The binder covered a surface of bacterial 6-carboxy-5,6,7,8-tetrahydropterin synthase formed by two helical segments and their adjoining loops, where isoleucine and proline side chains lay among charged and polar groups. The binder was a 120-residue nanobody, and both chains were numbered sequentially, without an antibody numbering scheme. All structures and binding effects described here were computed, and none was measured experimentally.

Target sequence: MKVRLTKRFRFEASHCLDHLPQEHPCFNSHGHSYKVDIEVYGEVDPVSGFMIDYGDLKKIVKPSIDLLDHQHLNNIEDLKYTTTEYLAKWLWDRVYPQLPELTKIIIYETGSTSCEYCGE

Starting nanobody: DVQLVESGGGLVQAGGSLGLSCAASGTTIFGIDMGWYRQAPGKQREMVATSIGLYRREYADSAKGRFTISRDNAKNTVYLQMNSLKPEDTAVYYCNYRRRKTRTDGEDYWGQGTQVTVSS

Structure prediction before any mutation:
């Protein structure tokens, strides 16, 4: 039996897009309450009855979330742009080495928009 | 900076047992692909056992039923228990740490190796 599981993480951060024209609305610093969905896919162990221990999943992902939480994202050296596209890739590159079952990262910057990244 | 130190090698008679240890430092092994490889004189390095992600274990055909890979994440250490040893198992045994980048690509780190010699 195979299942697809999702666990949601959250963090608060500020950023700006100061590589854009100064008149762009996102040029100036602003903040978001981010939601991050971590999707995994795999076989359910018939002995334990679960595909992954959520404590293990949290232990893998939470340290990277904590590096973003309550930060100004432009100060993160290995984050080229602070858009959700680049945040998703940044998180993927940190999580995937420890989590081969990872299939998707979804970042919500607002309630109406999201970015899905699947490792390509 | 990833450092791997193998220990537990030595001389043992055929039919005997040895336990190998690989202590990692400079990184966590939690969820990371770890493995044991061996190289006999004049031969290519070959996989013996791998611990993949959180729960998956794989063995070479020559090791199945005789060798067991395990890990202690709290001690940041991976083990290889070798039972029913044969002279053909004589080799230098290397610990491997593999940081995944893609499904097929990653960075490998190696220990200096520990000699296992099985006499008849």
């Amino acid at each position: 039996m195979k299942v697809r599981l999702t666990k949601r993480f959250r963090f608060e951060a500020s950023h700006c897009l100061d590589h854009l024209p100064q008149e762009h609305p996102c040029f100036n610093s602003h903040g978001h309450s981010y939601k991050v969905d971590i999707e995994v896919y795999g076989e359910v162990d018939p002995v334990s009855g679960f595909m992954i221990d959520y404590g293990d999943l949290k232990k893998i992902v939470k340290p990277s979330i904590d590096l973003l939480d309550h930060q100004h994202l432009n100060n993160i050296e290995d984050l080229k742009y602070t858009t959700t596209e680049y945040l998703a890739k940044w998180l993927w590159d940190r999580v995937y080495p420890q989590l081969p079952e990872l299939t998707k990262i979804i970042i919500y910057e607002t309630g109406s928009t999201s970015c899905e990244y699947c490792g390509e | 900076d990833v450092q791997l130190v193998e220990s537990g090698g030595g001389l043992v008679q055929a039919g005997g047992s040895l336990g190998l240890s690989c202590a990692a430092s400079g990184t966590t092994i939690f969820g990371i692909d770890m493995g044991w490889y061996r190289q006999a004189p004049g031969k290519q390095r070959e996989m013996v056992a791998t611990s993949i992600g959180l729960y998956r274990r794989e063995y070479a055909d020559s090791a199945k039923g005789r060798f067991t890979i395990s890990r202690d994440n709290a001690k940041n250490t991976v083990y290889l228990q070798m039972n029913s040893l044969k002279p053909e198992d004589t080799a230098v045994y290397y610990c491997n740490y593999r940081r995944r980048k893609t499904r097929t690509d990653g960075e490998d780190y190696w220990g200096q190796g520990t000699q296992v010699t099985v006499s008849s």

The starting interface involved binder residues Phe30 and Ile32 in CDR1, Leu54 and Tyr55 in CDR2, and Arg99 and Arg100 in CDR3. Each mutant was made from, and compared with, the best design so far, termed the baseline.

## Mutant 1: Y55L

Binder Tyr55 packed against target Ile52 and hydrogen-bonded to Asp56 and the Asp53 backbone. Introducing Y55L greatly lowered predicted affinity. The mutant could not be placed reliably on the target, but leucine lacks both the ring and the hydroxyl that had supported these contacts.

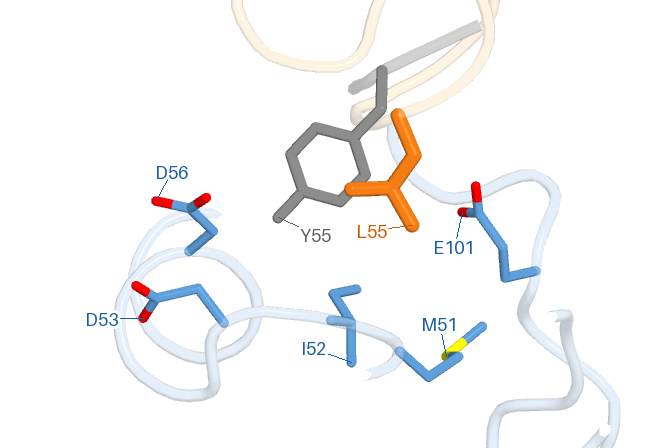
Y55L is shown near target Ile52, Asp53 and Asp56, with the old side chain in gray, the new one in orange and target residues in blue. The close-ups each come from a single predicted structure, whose polar contacts are dashed; a bond that most other predictions lack is treated as absent in the text.

## Mutant 2: G53A and T102I

Binder Gly53 in CDR2 grazed target Pro100, and binder Thr102 in CDR3 grazed target Tyr96. With G53A and T102I, affinity was expected to fall steeply. No dependable binding geometry emerged, and the loss could not be assigned to either mutation.

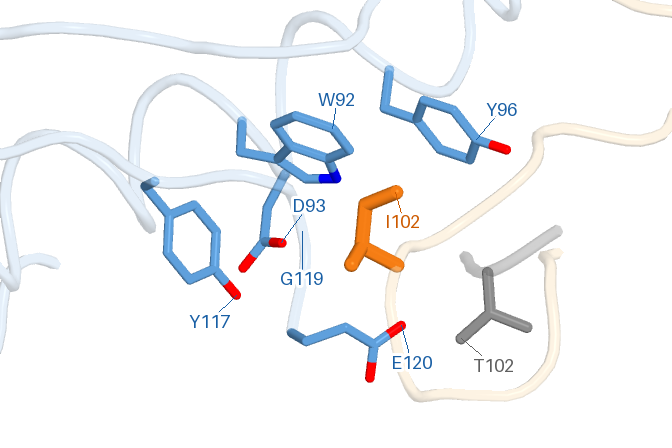
T102I is shown near target Trp92, Asp93 and Tyr96, with the mutant laid onto the earlier design's pose.

## Mutant 3: T28S and T102I

Binder Thr28 in CDR1 and Thr102 made marginal contact with target Gln98 and Tyr96, respectively. Placed in the baseline, T28S and T102I appeared highly unfavorable to modelled binding. The new contacts were uncertain. Because mutant 2 shared T102I, isoleucine may have been poorly suited to this peripheral site, although it was never tested alone.

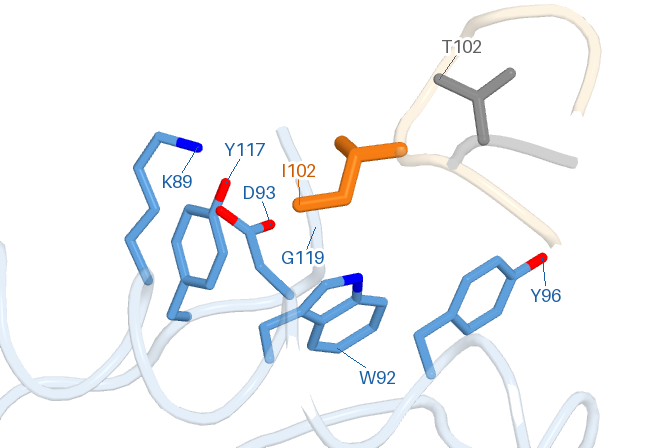
T102I is shown with target Lys89, Trp92, Asp93 and Tyr96.

## Mutant 4: I32V and T102K

Binder Ile32 rested on target Pro97 and Gln98, while binder Thr102 just reached target Tyr96. Once I32V and T102K were included, binding was expected to decrease relative to the baseline. The complex was poorly defined. The shorter valine may have covered the proline less well, but the added lysine charge could also have contributed.

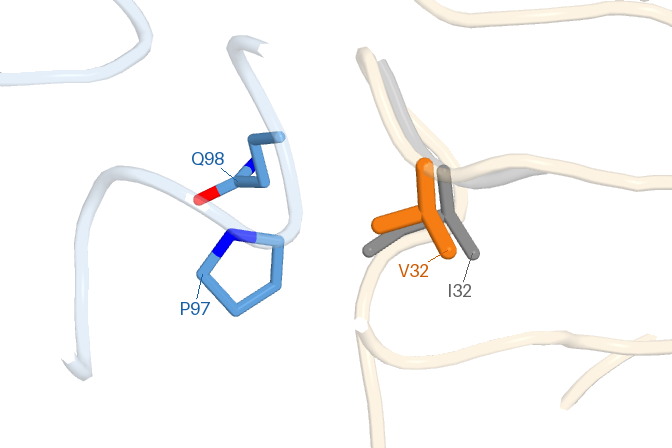
I32V is shown beside target Pro97 and Gln98.

## Mutant 5: G31R and R103M

Binder Gly31 in CDR1 skimmed target Pro97, Gln98 and Leu99, and binder Arg103 in CDR3 lightly touched target Tyr96, Pro100 and Leu102. For the mutant carrying G31R and R103M, computed affinity fell far below the baseline. No reliable pose was obtained. Arginine may have been too bulky for the space around the glycine, though its effect was not isolated.

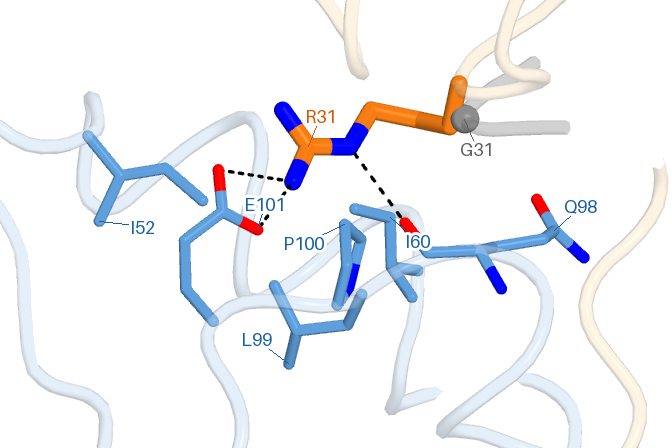
G31R is shown among target Ile60, Gln98, Leu99 and Pro100.

## Mutant 6: R99Y and E107I

In the binder's CDR3, Arg99 lay against target Pro97, whereas Glu107 had no persistent target contact. Introducing R99Y and E107I raised predicted affinity, and both were carried forward. Binder Tyr99 retained the Pro97 contact, and Ile107 made no steady contact either. Aromatic rings often stack favorably on proline, which offered a plausible explanation, but the unchanged contacts did not establish which mutation helped.

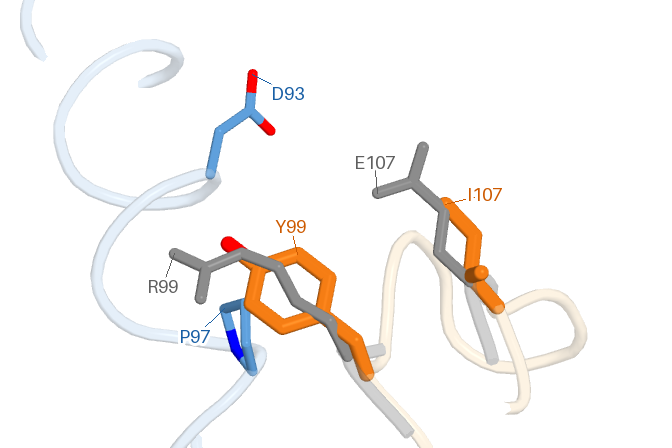
R99Y and E107I are shown with target Asp93 and Pro97.

## Mutant 7: Y55M and R100H

Binder Tyr55 engaged target Ile52, Asp53 and Asp56, and binder Arg100 lay against target Tyr96 and Pro100. With Y55M and R100H, a large decrease in affinity was predicted. The binder's placement was uncertain. Methionine lacks the tyrosine hydroxyl and histidine lacks the reach of arginine, so either contact region could have suffered.

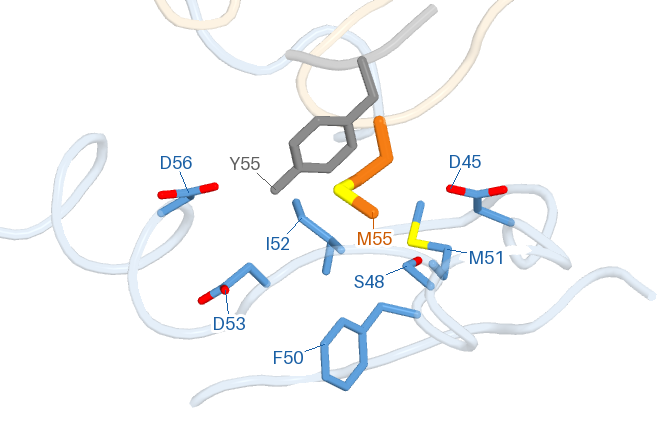
Y55M is shown near target Met51, Ile52, Asp53 and Asp56.

## Mutant 8: F30I and G53R

Binder Phe30 packed against target Asp56, Lys59 and Ile60 and made a backbone hydrogen bond to Gln98, while binder Gly53 grazed target Pro100. In the baseline, F30I and G53R seemed strongly detrimental to predicted binding. No trustworthy arrangement was found. Loss of the aromatic face and crowding by arginine were both possible causes.

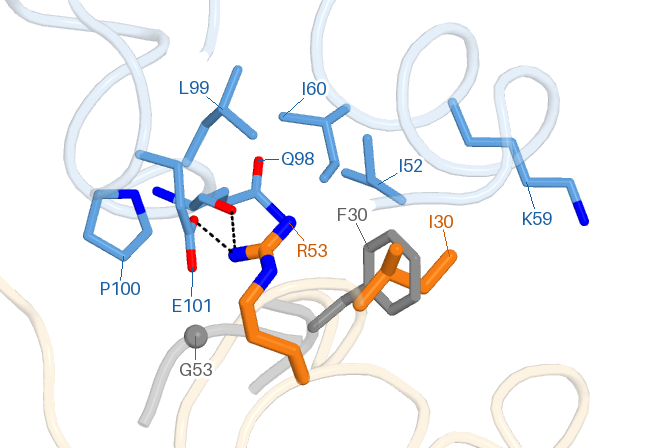
F30I and G53R are shown with target Lys59, Ile60, Gln98 and Pro100.

## Mutant 9: Y55W and Y99F

Binder Tyr55 contacted target Ile52, Asp53 and Asp56, and binder Tyr99 covered target Pro97. Once Y55W and Y99F were made, binding was expected to drop far below the baseline. The new contacts could not be assigned. Both positions stayed aromatic but lost a hydroxyl, and the larger indole may have been unable to reproduce the hydrogen bonds of Tyr55.

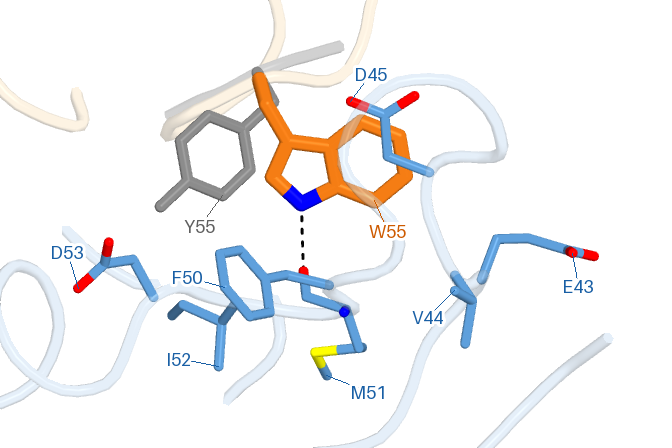
Y55W is shown near target Phe50, Met51, Ile52 and Asp53.

## Mutant 10: G31N and G53Q

Binder Gly31 lightly touched the target from Pro97 through Pro100, and binder Gly53 also brushed Pro100. In the mutant bearing G31N and G53Q, modelled affinity decreased relative to the baseline.

Binder Asn31 packed against target Ile60 and hydrogen-bonded to the Gln98 backbone, binder Gln53 hydrogen-bonded to target Glu101, and binder Thr28 settled against target Gln98. However, binder Leu54 lost its packing against target Ile52 and Ile60, and binder Tyr55 no longer packed against Ile52. The new polar contacts apparently did not repay this loss of hydrophobic packing in CDR2.

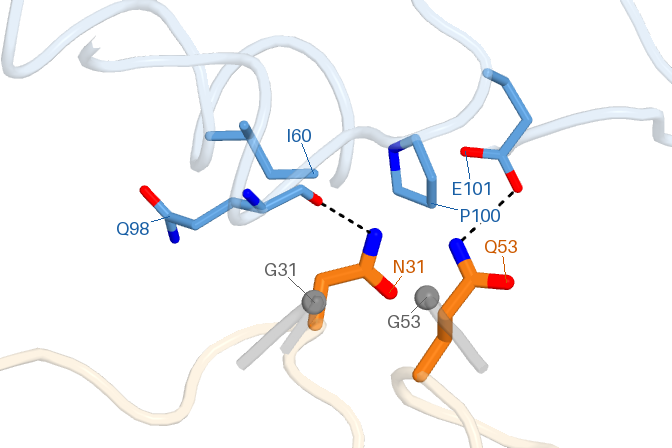
G31N and G53Q are shown with target Ile60, Gln98, Pro100 and Glu101.

## Mutant 11: F30W

The ring of binder Phe30 sat against target Asp56, Lys59 and Ile60, with a backbone hydrogen bond to Gln98. Introducing F30W sharply lowered predicted affinity. Trp30 kept all these contacts, and binder Arg103 gained a hydrogen bond to the backbone of target Thr103. The contacts therefore did not explain the loss.

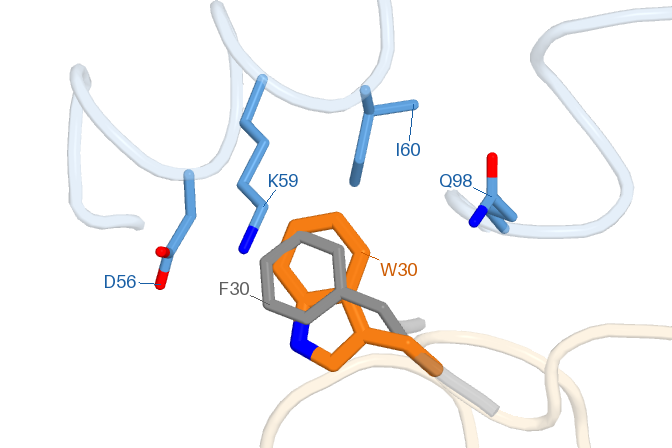
F30W is shown against target Asp56, Lys59, Ile60 and Gln98.

## Mutant 12: F30M and Y55F

Binder Phe30 contacted target Asp56, Lys59, Ile60 and Gln98, and binder Tyr55 engaged target Ile52, Asp53 and Asp56. With F30M and Y55F, affinity was expected to decline severely. The binding mode was unresolved. The pair removed a packing ring and a hydrogen-bonding hydroxyl, either of which could have mattered.

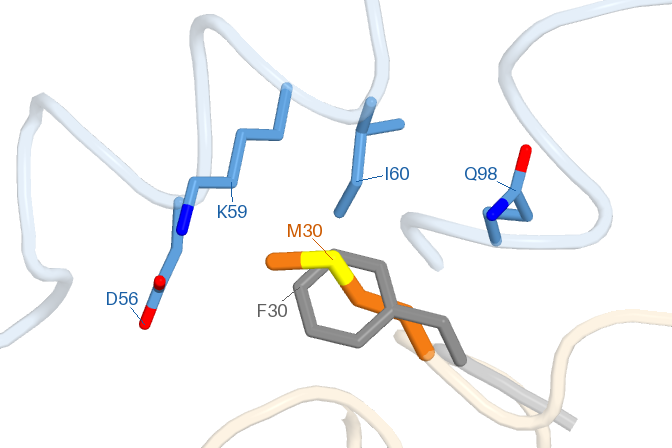
F30M is shown with target Asp56, Lys59, Ile60 and Gln98.

## Mutant 13: I32Y and G53S

Binder Ile32 rested on target Pro97 and Gln98, and binder Gly53 scarcely reached target Pro100. Placed in the baseline, I32Y and G53S appeared favorable to predicted binding, and both were retained.

Binder Tyr32 kept the contacts of isoleucine, while Ser53 packed against target Pro100 and hydrogen-bonded to the Gln98 backbone. Binder Arg100 also gained packing against target Pro97. Serine was probably small enough to add a hydrogen bond without displacing CDR2, and tyrosine may have offered the proline a broader face, but their contributions were not separated.

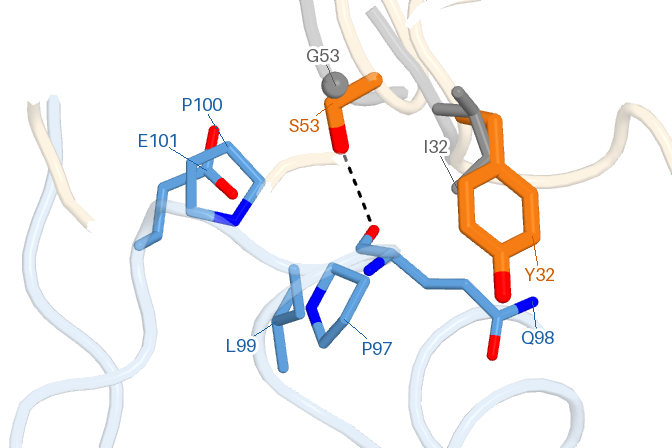
I32Y and G53S are shown with target Pro97, Gln98 and Pro100.

## Mutant 14: G31A

Binder Gly31 made only glancing contact with target Pro97 and Gln98. Once G31A was added, binding was expected to increase, and this mutant became the baseline. Ala31 packed against target Ile60 and Gln98, although binder Phe30 lost its contact with target Asp56. The methyl group probably filled a small gap, and the CDR2 packing lost in mutant 10 was preserved here.

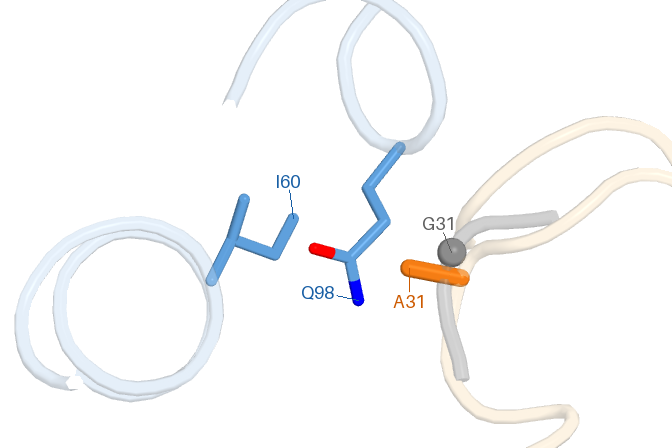
G31A is shown beside target Ile60 and Gln98.

## Mutant 15: Y55F

Binder Tyr55 still lay against target Ile52 and hydrogen-bonded to Asp56 and the Asp53 backbone. For Y55F alone, computed affinity was far lower than in the baseline. Phe55 kept the Ile52 contact and binder Phe30 regained target Asp56, but the hydrogen bonds disappeared. Since only the hydroxyl had been removed, those bonds were probably a major part of the tyrosine's contribution.

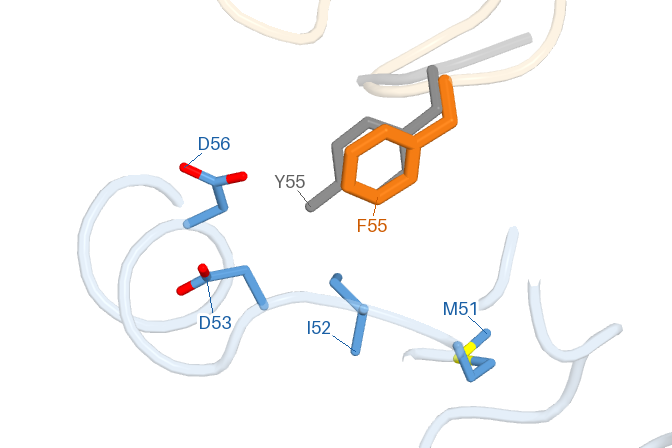
Y55F is shown with target Met51, Ile52, Asp53 and Asp56.

## Mutant 16: Y55S

Binder Tyr55 met target Ile52 with its ring and Asp53 and Asp56 with its hydroxyl. Introducing Y55S lowered predicted affinity. Ser55 made no lasting target contact, suggesting that its hydroxyl could not reach the same partners. The contacts did not explain why serine cost less than phenylalanine.

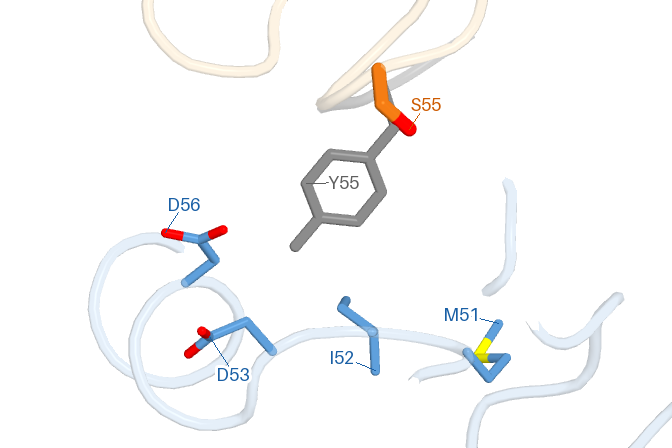
Y55S is shown near target Met51, Ile52, Asp53 and Asp56.

## Final design and target preferences

The best design was mutant 14, which carried G31A, I32Y, G53S, R99Y and E107I. It was predicted to bind far better than the starting nanobody, and its interface was modelled with confidence.

Final nanobody: DVQLVESGGGLVQAGGSLGLSCAASGTTIFAYDMGWYRQAPGKQREMVATSISLYRREYADSAKGRFTISRDNAKNTVYLQMNSLKPEDTAVYYCNYRYRKTRTDGIDYWGQGTQVTVSS

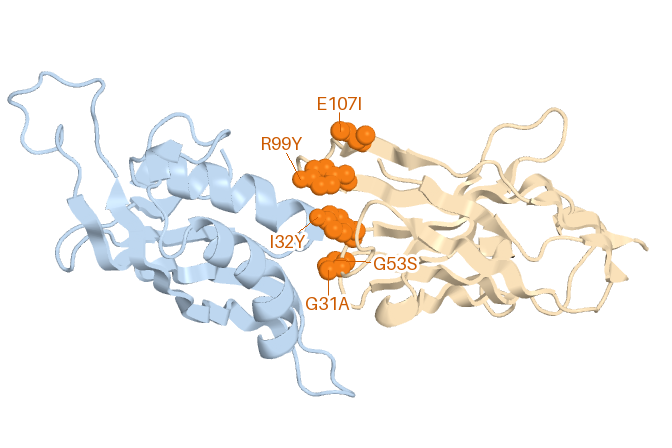
The final complex is shown with the target in pale blue, the binder in pale orange and side chains that differ from the start as orange spheres.

The predictions favored tyrosine at binder position 55, with its ring on target Ile52 and its hydroxyl reaching Asp56 and the Asp53 backbone. They also favored binder Phe30 against target Lys59, alongside small side chains at positions 31 and 53: alanine to pack against target Ile60 and Gln98, and serine to hydrogen-bond to the Gln98 backbone. Tyrosines at binder positions 32 and 99 covered target Pro97, although these, like Ser53, were gained only in paired mutations. Binder Leu54, which was never varied, packed against target Ile52, Asp56 and Ile60, while binder Arg100 spanned target Tyr96, Pro97 and Pro100 and hydrogen-bonded to the Pro97 backbone.

The predictions disfavored every tested replacement of binder Tyr55 or Phe30, even aromatic ones. With less certainty, because the mutations came in pairs, they also argued against larger side chains at binder positions 31 and 53, isoleucine or lysine at 102, and new polar contacts made at the expense of hydrophobic packing against target Ile52 and Ile60.